# Fitting an antibody to a peptidase C39 domain protein

The surface this antibody covers combines helices with neighbouring loops, mixing acidic side chains with exposed aromatic and aliphatic ones. It belongs to a peptidase C39 domain-containing protein from the DPANN group, and the sequence shown may be just one domain.

Target: MKEFQVTPQEKYDFCVCSVLQAILRNYNINLSQEEISKNLMPGKNGGHMIDDASIGNFLFSNGFKYEHYFWNQTPFNEPDSLLEEMDKNEGFVGINKHVYILRNFKDPDLEMIDPVNGEVIRKSIFDVLKEMHEKDGGFGLIKKL

Starting antibody Fv: VH: QVQLQESGAELVRPGASVKLSCKASGYTITDYSTNWVKQRPGQGLEWIGNIFPLRGRINYNQKFKDKATLTVDKSSNTAYIQLSSPTSEDSAVYYCTRETIIESYWGQGTTLTVSA VL: DIQLTQSPALMSASPGEKVTMTCSASSSLYFGYWYQQKPRSSPKPWIYLAFYLFSGVPARFSGSGSGTSYSLTISSMEAEDAATYYCQQHGRGLVTFGGGTKLELK

The two are predicted to dock like this:
């Protein structure tokens, strides 16, 4: 089980920045959320989407490969196999335009960290997929190069 | 548009190895898992196995582990199932499918008849 | 490892009747999936994630369930609904089908 030092998201639309900051900290890469945000393409409403190509470019420049998957077109065919790979590497789960750090996956259950307050949220795959179907979402997989 | 086009009906003698094909269009076959399903006349569906080249995975139903071999040719965008030492029990319709969390595409099926 | 048991194996219904069939799993599933198959045709995707209809499936169909117990319901039987219905699960690289429920027009 991984441990994260999470600084709560500093602005309403900085959930991706807080998530990336916490992940990068575990690799001794210390960037402020503002510094991370400057490397990402801002959305029309100031938020960042998991399919934003700038996330991939930013992570590549820091020595990581980034793969994003929409919940409904996952090439793994099985959410458990993707979640297992995210658990072995690094990852986040997007639901309703918000992202959570994947801390632990023990099938069928996820432990996620909410960047709003650093709290641990426990949900099953069943609940996550149902919410994603209703509110959109996806997966981010991050691998050290 | 996603489509799976299977090879035509086959008539084989017992023991003569046979290879059935499933050509994908509308997507890259190596990016998804391809499943094979058997259905004998008047009977239910049996999953044979699947192949997922992107993740280097091939899974078999234990019943078919010594009967079926699954492969994919990326250049032709085609999946294959090879059946070894066919018997009359292998006479069936064979389907290929592409399954995701919310998508399911089926080929039209290939009828294999193993003569007695 | 997972066994899916469909019940009943065979049933009939008159037009307008409510139809319910079940699928029981030997262990908890993520979700149940359902397929419809008519004679001489490939199975057609019918219900995904236990609850949601595939495109083109009539609104009189619904799915429910969780864990080890799933059902398919037709609110009002129509002649075209006569078919065999299969439940299915897939997870951890494995796929399992139930034995099927044959639904006949009475």
């Amino acid at each position: 089980m991984k441990e994260f030092q999470v600084t709560p998201q500093e602005k309403y639309d900085f959930c991706v920045c807080s998530v990336l900051q916490a992940i990068l900290r575990n690799y001794n890469i210390n960037l402020s959320q503002e510094e991370i945000s400057k490397n990402l393409m801002p959305g029309k409403n100031g938020g960042h989407m998991i399919d934003d190509a700038s996330i991939g470019n930013f992570l590549f420049s820091n020595g990581f490969k980034y793969e994003h998957y929409f919940w409904n077109q996952t090439p793994f065919n099985e959410p458990d196999s993707l979640l297992e790979e995210m658990d072995k590497n690094e990852g986040f789960v997007g639901i309703n335009k918000h992202v959570y750090i994947l801390r632990n996956f023990k099938d069928p259950d996820l432990e996620m960290i909410d960047p709003v307050n650093g709290e641990v949220i426990r949900k099953s795959i069943f609940d996550v997929l149902k919410e994603m179907h209703e509110k959109d979402g996806g997966f981010g997989l991050i691998k050290k190069l | 548009q996603v489509q799976l086009q299977e090879s035509g009906a086959e008539l084989v003698r017992p023991g003569a190895s046979v290879k059935l094909s499933c050509k994908a269009s509308g997507y890259t076959i190596t990016d998804y898992s391809t499943n094979w399903v058997k259905q004998r006349p008047g009977q239910g569906l049996e999953w044979i196995g699947n192949i997922f080249p992107l993740r280097g995975r091939i899974n078999y139903n234990q019943k078919f582990k010594d009967k079926a071999t699954l492969t994919v040719d990326k250049s032709s965008n085609t999946a294959y199932i090879q059946l070894s030492s066919p018997t009359s029990e292998d006479s069936a319709v064979y389907y290929c499918t592409r399954e995701t969390i919310i998508e399911s595409y089926w080929g039209q099926g290939t009828t294999l008849t193993v003569s007695a | 490892d997972i066994q899916l048991t469909q019940s009943p194996a065979l049933m009939s219904a008159s037009p307008g009747e409510k139809v319910t069939m079940t699928c029981s799993a030997s262990s908890s599933l993520y979700f149940g999936y359902w397929y419809q198959q008519k004679p001489r045709s490939s199975p057609k995707p019918w219900i995904y994630l236990a609850f949601y209809l595939f495109s083109g499936v009539p609104a009189r169909f619904s799915g429910s369930g969780s864990g080890t117990s799933y059902s398919l319901t037709i609110s009002s039987m129509e002649a075209e609904d006569a078919a065999t219905y299969y439940c299915q699960q897939h997870g951890r690289g494995l796929v399992t089908f139930g034995g099927g429920t044959k639904l006949e027009l009475k």

Every structure and binding change here is a computational prediction, not an experimental observation. Numbering runs sequentially along each chain, without an antibody numbering scheme. Binder residues are labelled VH or VL, and unlabelled residues are the target's. Each variant is built on, and compared with, the best design so far: the current lead.

## The VH binding loops

Q: What does valine in place of VH Ile101 do to target engagement?

A: Probably very little. In CDR-H3, isoleucine rests against Trp71 and Pro79, and the shorter valine reaches both as well. Elsewhere, VL Ala50 picks up Phe126 and VL Phe51 picks up Lys130, without a net benefit. The starting design remains the current lead.

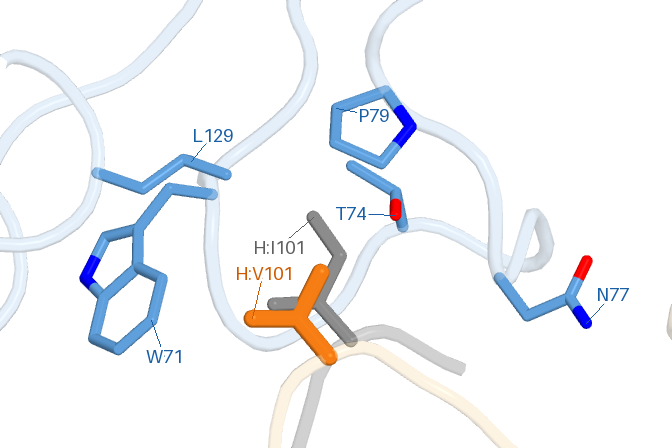
Valine in place of VH Ile101 near Trp71, Pro79 and Leu129, with the old side chain gray, the new one orange and target residues blue. In every panel, a dashed line is a polar contact in that particular model; only those that persist from model to model count as bonds in the text.

Q: Is threonine in place of VH Glu99 a gain-of-binding mutation?

A: Yes, the predicted gain is large. This CDR-H3 glutamate has no steady target contact, and threonine only grazes Glu78. The pose shifts, however: VH Ser33 meets Glu78 and VH Arg55 hydrogen-bonds to Ser81, while VH Phe52 leaves Pro75 and VL Tyr30 leaves Asp80. Removing a negative charge facing an acidic surface plausibly lets the antibody settle more favorably. This variant becomes the current lead.

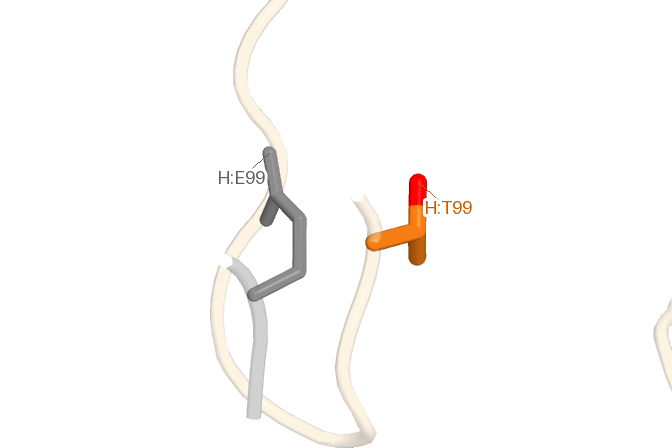
Threonine in place of VH Glu99, with no target residue near enough to be drawn.

Q: Should tyrosine in place of VH Arg55 be avoided?

A: Yes, predicted binding drops sharply. From CDR-H2, arginine hydrogen-bonds to Ser81 and forms salt bridges with Glu84 and Glu85. The tyrosine variant has no reliable pose, so its contacts cannot be described. A neutral ring cannot supply that charge pairing, which may explain the loss. Arginine stays.

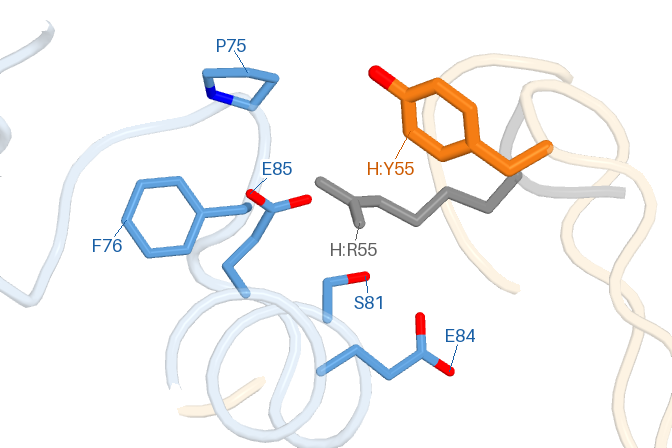
Tyrosine in place of VH Arg55, overlaid on the earlier design's pose near Ser81, Glu84 and Glu85.

## Where the VL framework meets CDR-L2

Q: How does histidine in place of VL Tyr48 affect engagement?

A: Engagement is probably unchanged. The framework tyrosine hydrogen-bonds to His133, whereas histidine makes no lasting contact with the target. That bond therefore looks dispensable, at least with another ring in the position. The current lead keeps tyrosine.

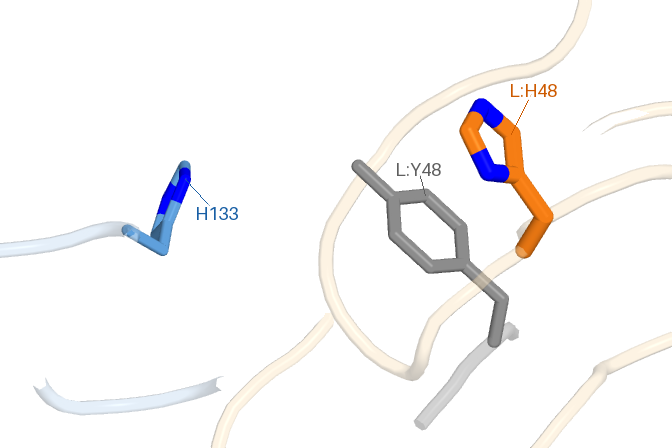
Histidine in place of VL Tyr48, beside His133.

Q: Does phenylalanine in place of VL Leu49 count as a gain-of-binding mutation?

A: No, it is predicted to lose binding. Both side chains lie against Trp71 and Leu129, so the larger one finds no new partner, and VL Ser28 loses touch with Pro108. A rigid ring may fit this hydrophobic spot less comfortably, though the contacts alone do not establish why. Leucine is retained.

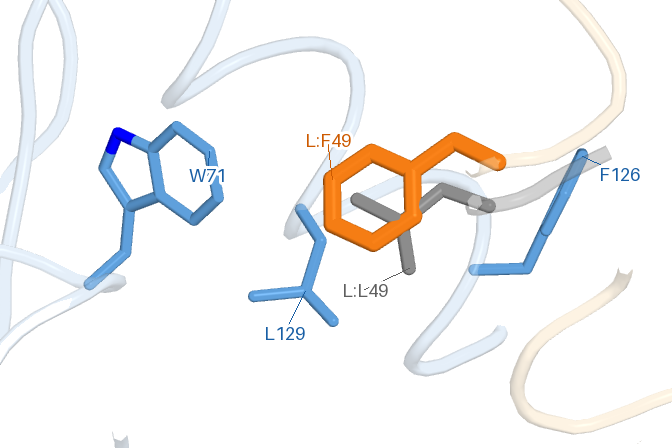
Phenylalanine in place of VL Leu49, among Trp71, Phe126 and Leu129.

## The CDR3 loops

Q: Is lysine in place of VL Gly91 something to avoid?

A: Yes, modelled binding falls. Glycine in CDR-L3 merely brushes Asp80, while lysine forms a salt bridge with Asp107. Around it, VL His90 loses its hydrogen bond to Asp80, VL Phe31 leaves Leu83, and VH Ile101 trades Pro79 for Leu129. Making room for a long side chain seems to cost more than the charge pair returns. Glycine stays.

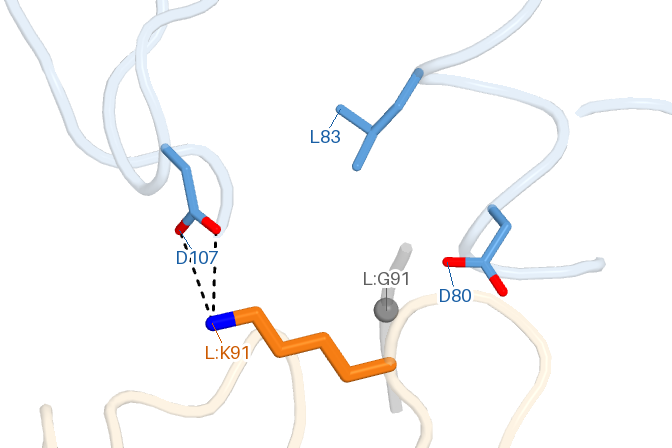
Lysine in place of VL Gly91, near Asp80, Leu83 and Asp107.

Q: What is the consequence of asparagine in place of VH Ile101?

A: Probably much weaker engagement. In the current lead, isoleucine nestles against Asn77, Glu78, Pro79 and Leu82, and its backbone hydrogen-bonds to that of Asn77. Asparagine instead touches Phe76 and bonds to its backbone. The pose moves, separating VH Ser33 from Glu78, VL Phe31 from Leu83 and VL Leu49 from Trp71.

Since valine was tolerated in the starting design, hydrophobic character probably matters more here than exact size. Isoleucine is kept.

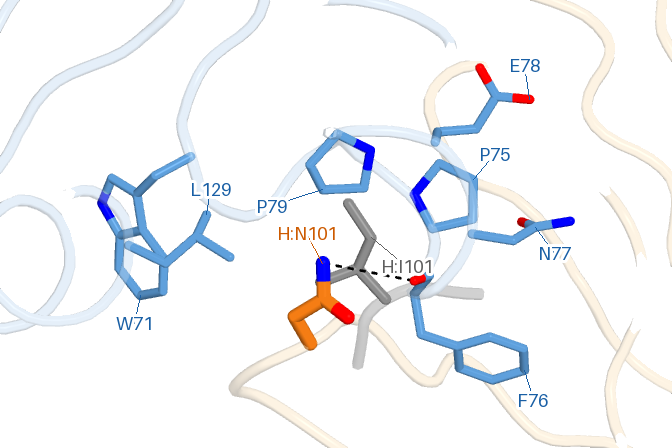
Asparagine in place of VH Ile101, alongside Trp71 and the stretch from Pro75 to Pro79.

## Along CDR-L2

Q: Is methionine in place of VL Leu49 a gain-of-binding mutation?

A: No, the prediction is neutral. Methionine covers Trp71 and Leu129 just as leucine does. Its flexible, greasy chain may adapt to a space that suits phenylalanine less well. The current lead is unchanged.

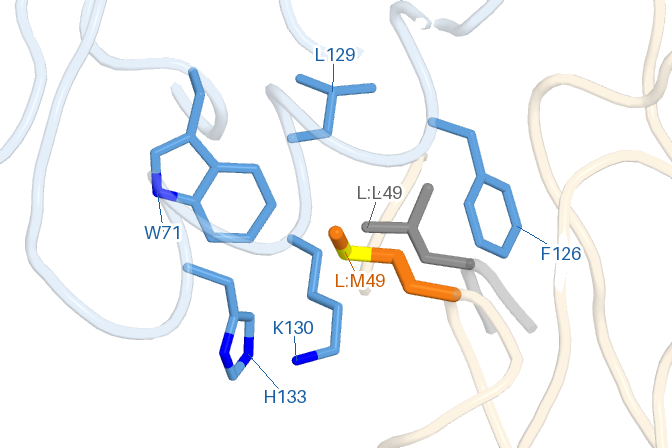
Methionine in place of VL Leu49, near Trp71, Leu129 and His133.

Q: Should leucine in place of VL Tyr52 be avoided?

A: Not necessarily; predicted binding is about the same. Tyrosine leans on His133 and hydrogen-bonds to Glu134. Leucine gives up the bond but keeps His133 and adds Trp71. VL Phe51 also reaches His133, and VH Arg57 forms a salt bridge with Asp80. These gains may offset the loss, and tyrosine remains.

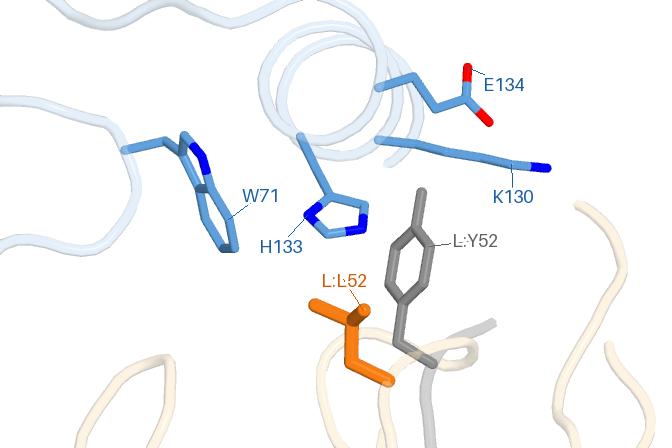
Leucine in place of VL Tyr52, with Trp71, Lys130, His133 and Glu134.

## Across the VL face

Q: What happens to engagement with valine in place of VL Leu29 and arginine in place of VL His90?

A: It probably strengthens. Valine preserves the CDR-L1 contact with Phe126. In CDR-L3, arginine stays against Pro79 but lacks histidine's hydrogen bond to Asp80, and VL Arg92 lets go of Leu83 and Asp87. These contacts do not explain the gain. Extra positive charge might suit the acidic surroundings, but neither mutation is tested alone, so neither can take the credit. Both enter the current lead.

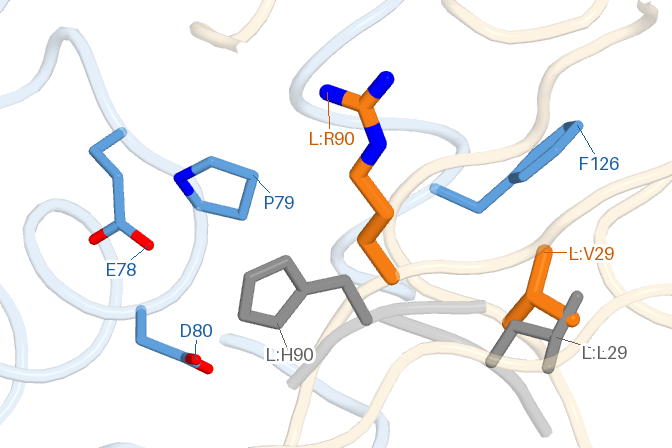
Valine in place of VL Leu29 and arginine in place of VL His90, with Glu78, Pro79, Asp80 and Phe126.

Q: Do glutamine in place of VL Phe51 and methionine in place of VL Tyr52 make a gain-of-binding variant?

A: No, binding is expected to weaken. Phenylalanine covers Phe126 and Lys130; glutamine keeps only Lys130, adding a hydrogen bond to it. Methionine retains His133 but loses tyrosine's hydrogen bonds to Glu134 and the Lys130 backbone.

VL Arg92 recovers Leu83 and Asp87, but VH Ile101 leaves Trp71, VL Val29 leaves Phe126 and VL Tyr48 no longer rests on His133. Thinner hydrophobic coverage is a plausible cause, though the mutations' effects cannot be separated. Neither is kept.

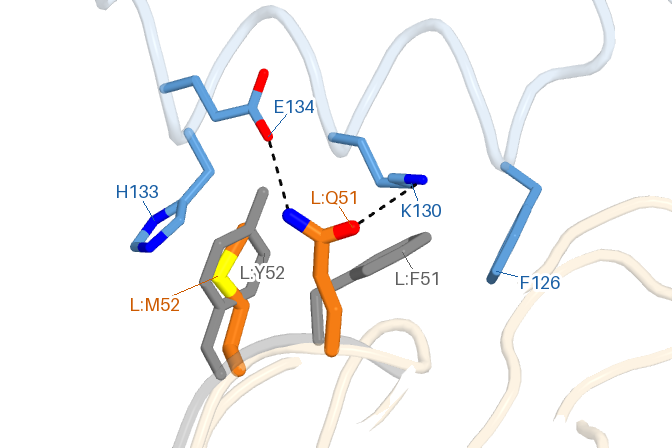
Glutamine in place of VL Phe51 and methionine in place of VL Tyr52, facing Phe126, Lys130, His133 and Glu134.

Q: Should we steer clear of threonine in place of VL Tyr48?

A: Yes, computed binding falls steeply. Tyrosine both touches and hydrogen-bonds to His133, while threonine has no steady partner. In the other chain, VH Arg55 loses its packing against Glu85, and VH Arg57 loses Asp80 and its salt bridge with Glu78.

Histidine also lacked target contact here, yet was neutral in an earlier lead, so the missing bond is an unlikely explanation by itself. A ring may support the surrounding loops in a way that small, branched threonine cannot. Tyrosine stays.

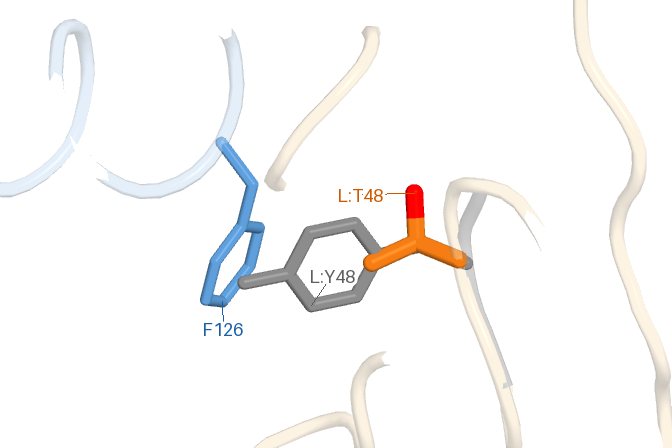
Threonine in place of VL Tyr48, with the old binder overlaid on the new pose and Phe126 drawn.

Q: What does phenylalanine in place of VL Tyr30 mean for engagement?

A: Probably a stronger interaction. The CDR-L1 tyrosine sits among Leu83, Phe105, Pro108 and Ile125, and hydrogen-bonds to Asp107. Phenylalanine loses that bond and the Phe105 contact, but lies against Leu83, Asp107, Pro108 and Ile125. VL Leu49 regains Leu129 and VL Arg92 regains Leu83 and its salt bridge with Asp87, while VL Ser28 leaves Pro108.

In this largely hydrophobic niche, burying a hydroxyl may cost more than its hydrogen bond repays. The variant becomes the current lead.

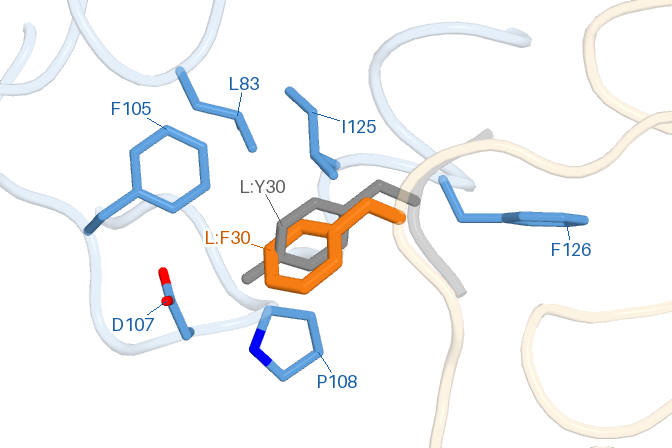
Phenylalanine in place of VL Tyr30, surrounded by Leu83, Phe105, Asp107, Pro108 and Ile125.

Q: Do arginine in place of VL Gly32 and alanine in place of VL Leu49 add up to a gain of binding?

A: No, the predicted loss is large. Glycine in CDR-L1 only skims Phe126, whereas arginine forms a salt bridge with Asp107. Alanine gives up leucine's hold on Trp71 and Leu129 and just grazes Pro108.

The pose shifts: VH Phe52 and VH Leu54 meet Thr74, VH Thr100 meets Asn77, and VH Ile101 loses Trp71 and Leu82. Even moving VH Arg55 away from the like-charged Lys88 does not compensate. Added bulk, lost hydrophobic packing or both could be responsible, and neither mutation is kept.

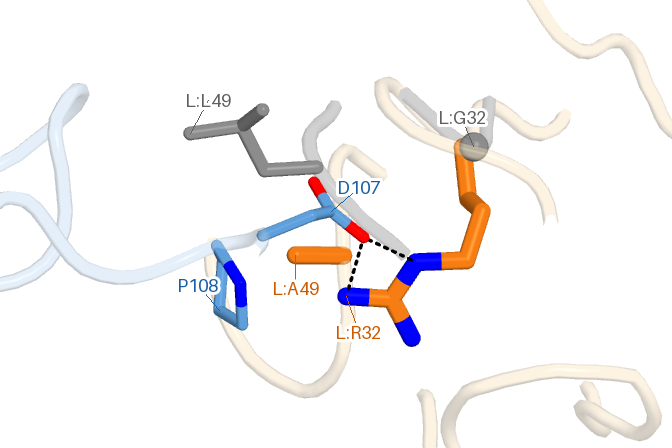
Arginine in place of VL Gly32 and alanine in place of VL Leu49, with the old binder overlaid on the new pose near Asp107 and Pro108.

## The whole interface

The best design carries VH Thr99, VL Val29, VL Phe30 and VL Arg90. It is predicted to bind far better than the start, with a confidently modelled interface.

Final antibody Fv: VH: QVQLQESGAELVRPGASVKLSCKASGYTITDYSTNWVKQRPGQGLEWIGNIFPLRGRINYNQKFKDKATLTVDKSSNTAYIQLSSPTSEDSAVYYCTRTTIIESYWGQGTTLTVSA VL: DIQLTQSPALMSASPGEKVTMTCSASSSVFFGYWYQQKPRSSPKPWIYLAFYLFSGVPARFSGSGSGTSYSLTISSMEAEDAATYYCQQRGRGLVTFGGGTKLELK

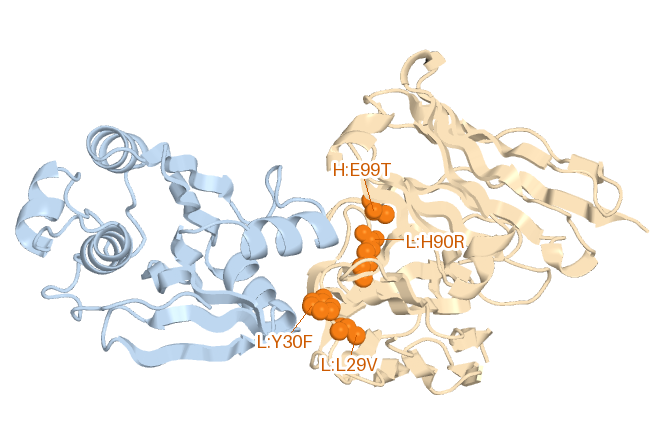
The final complex, with the target pale blue, the binder pale orange and side chains that differ from the start as orange spheres.

## What this target wants

Over the acidic patch, the predictions favor positive charge. VH Arg55 pairs with Glu84 and Glu85, VH Arg57 with Glu78 and Glu84, and VL Arg92 with Asp87 and Asp107, although only VH Arg55 is tested by mutation. At VH 99, neutral threonine is strongly preferred to glutamate.

The hydrophobic areas favor well-fitted nonpolar side chains: isoleucine or possibly valine at VH 101 against Trp71 and Pro79, leucine or methionine at VL 49 against Trp71 and Leu129, and phenylalanine at VL 30 beside Leu83, Pro108 and Ile125. VL 48 appears to need a ring, while VL 52 tolerates leucine. VL Val29 and VL Arg90 are supported only as a pair.

The predictions argue against asparagine at VH 101, tyrosine at VH 55, threonine at VL 48, phenylalanine at VL 49, and replacing both aromatics at VL 51 and 52 with glutamine and methionine. They also counsel caution about putting long basic side chains in place of VL Gly91 or VL Gly32: both such variants reach Asp107, yet lose packing elsewhere and are predicted to bind less well.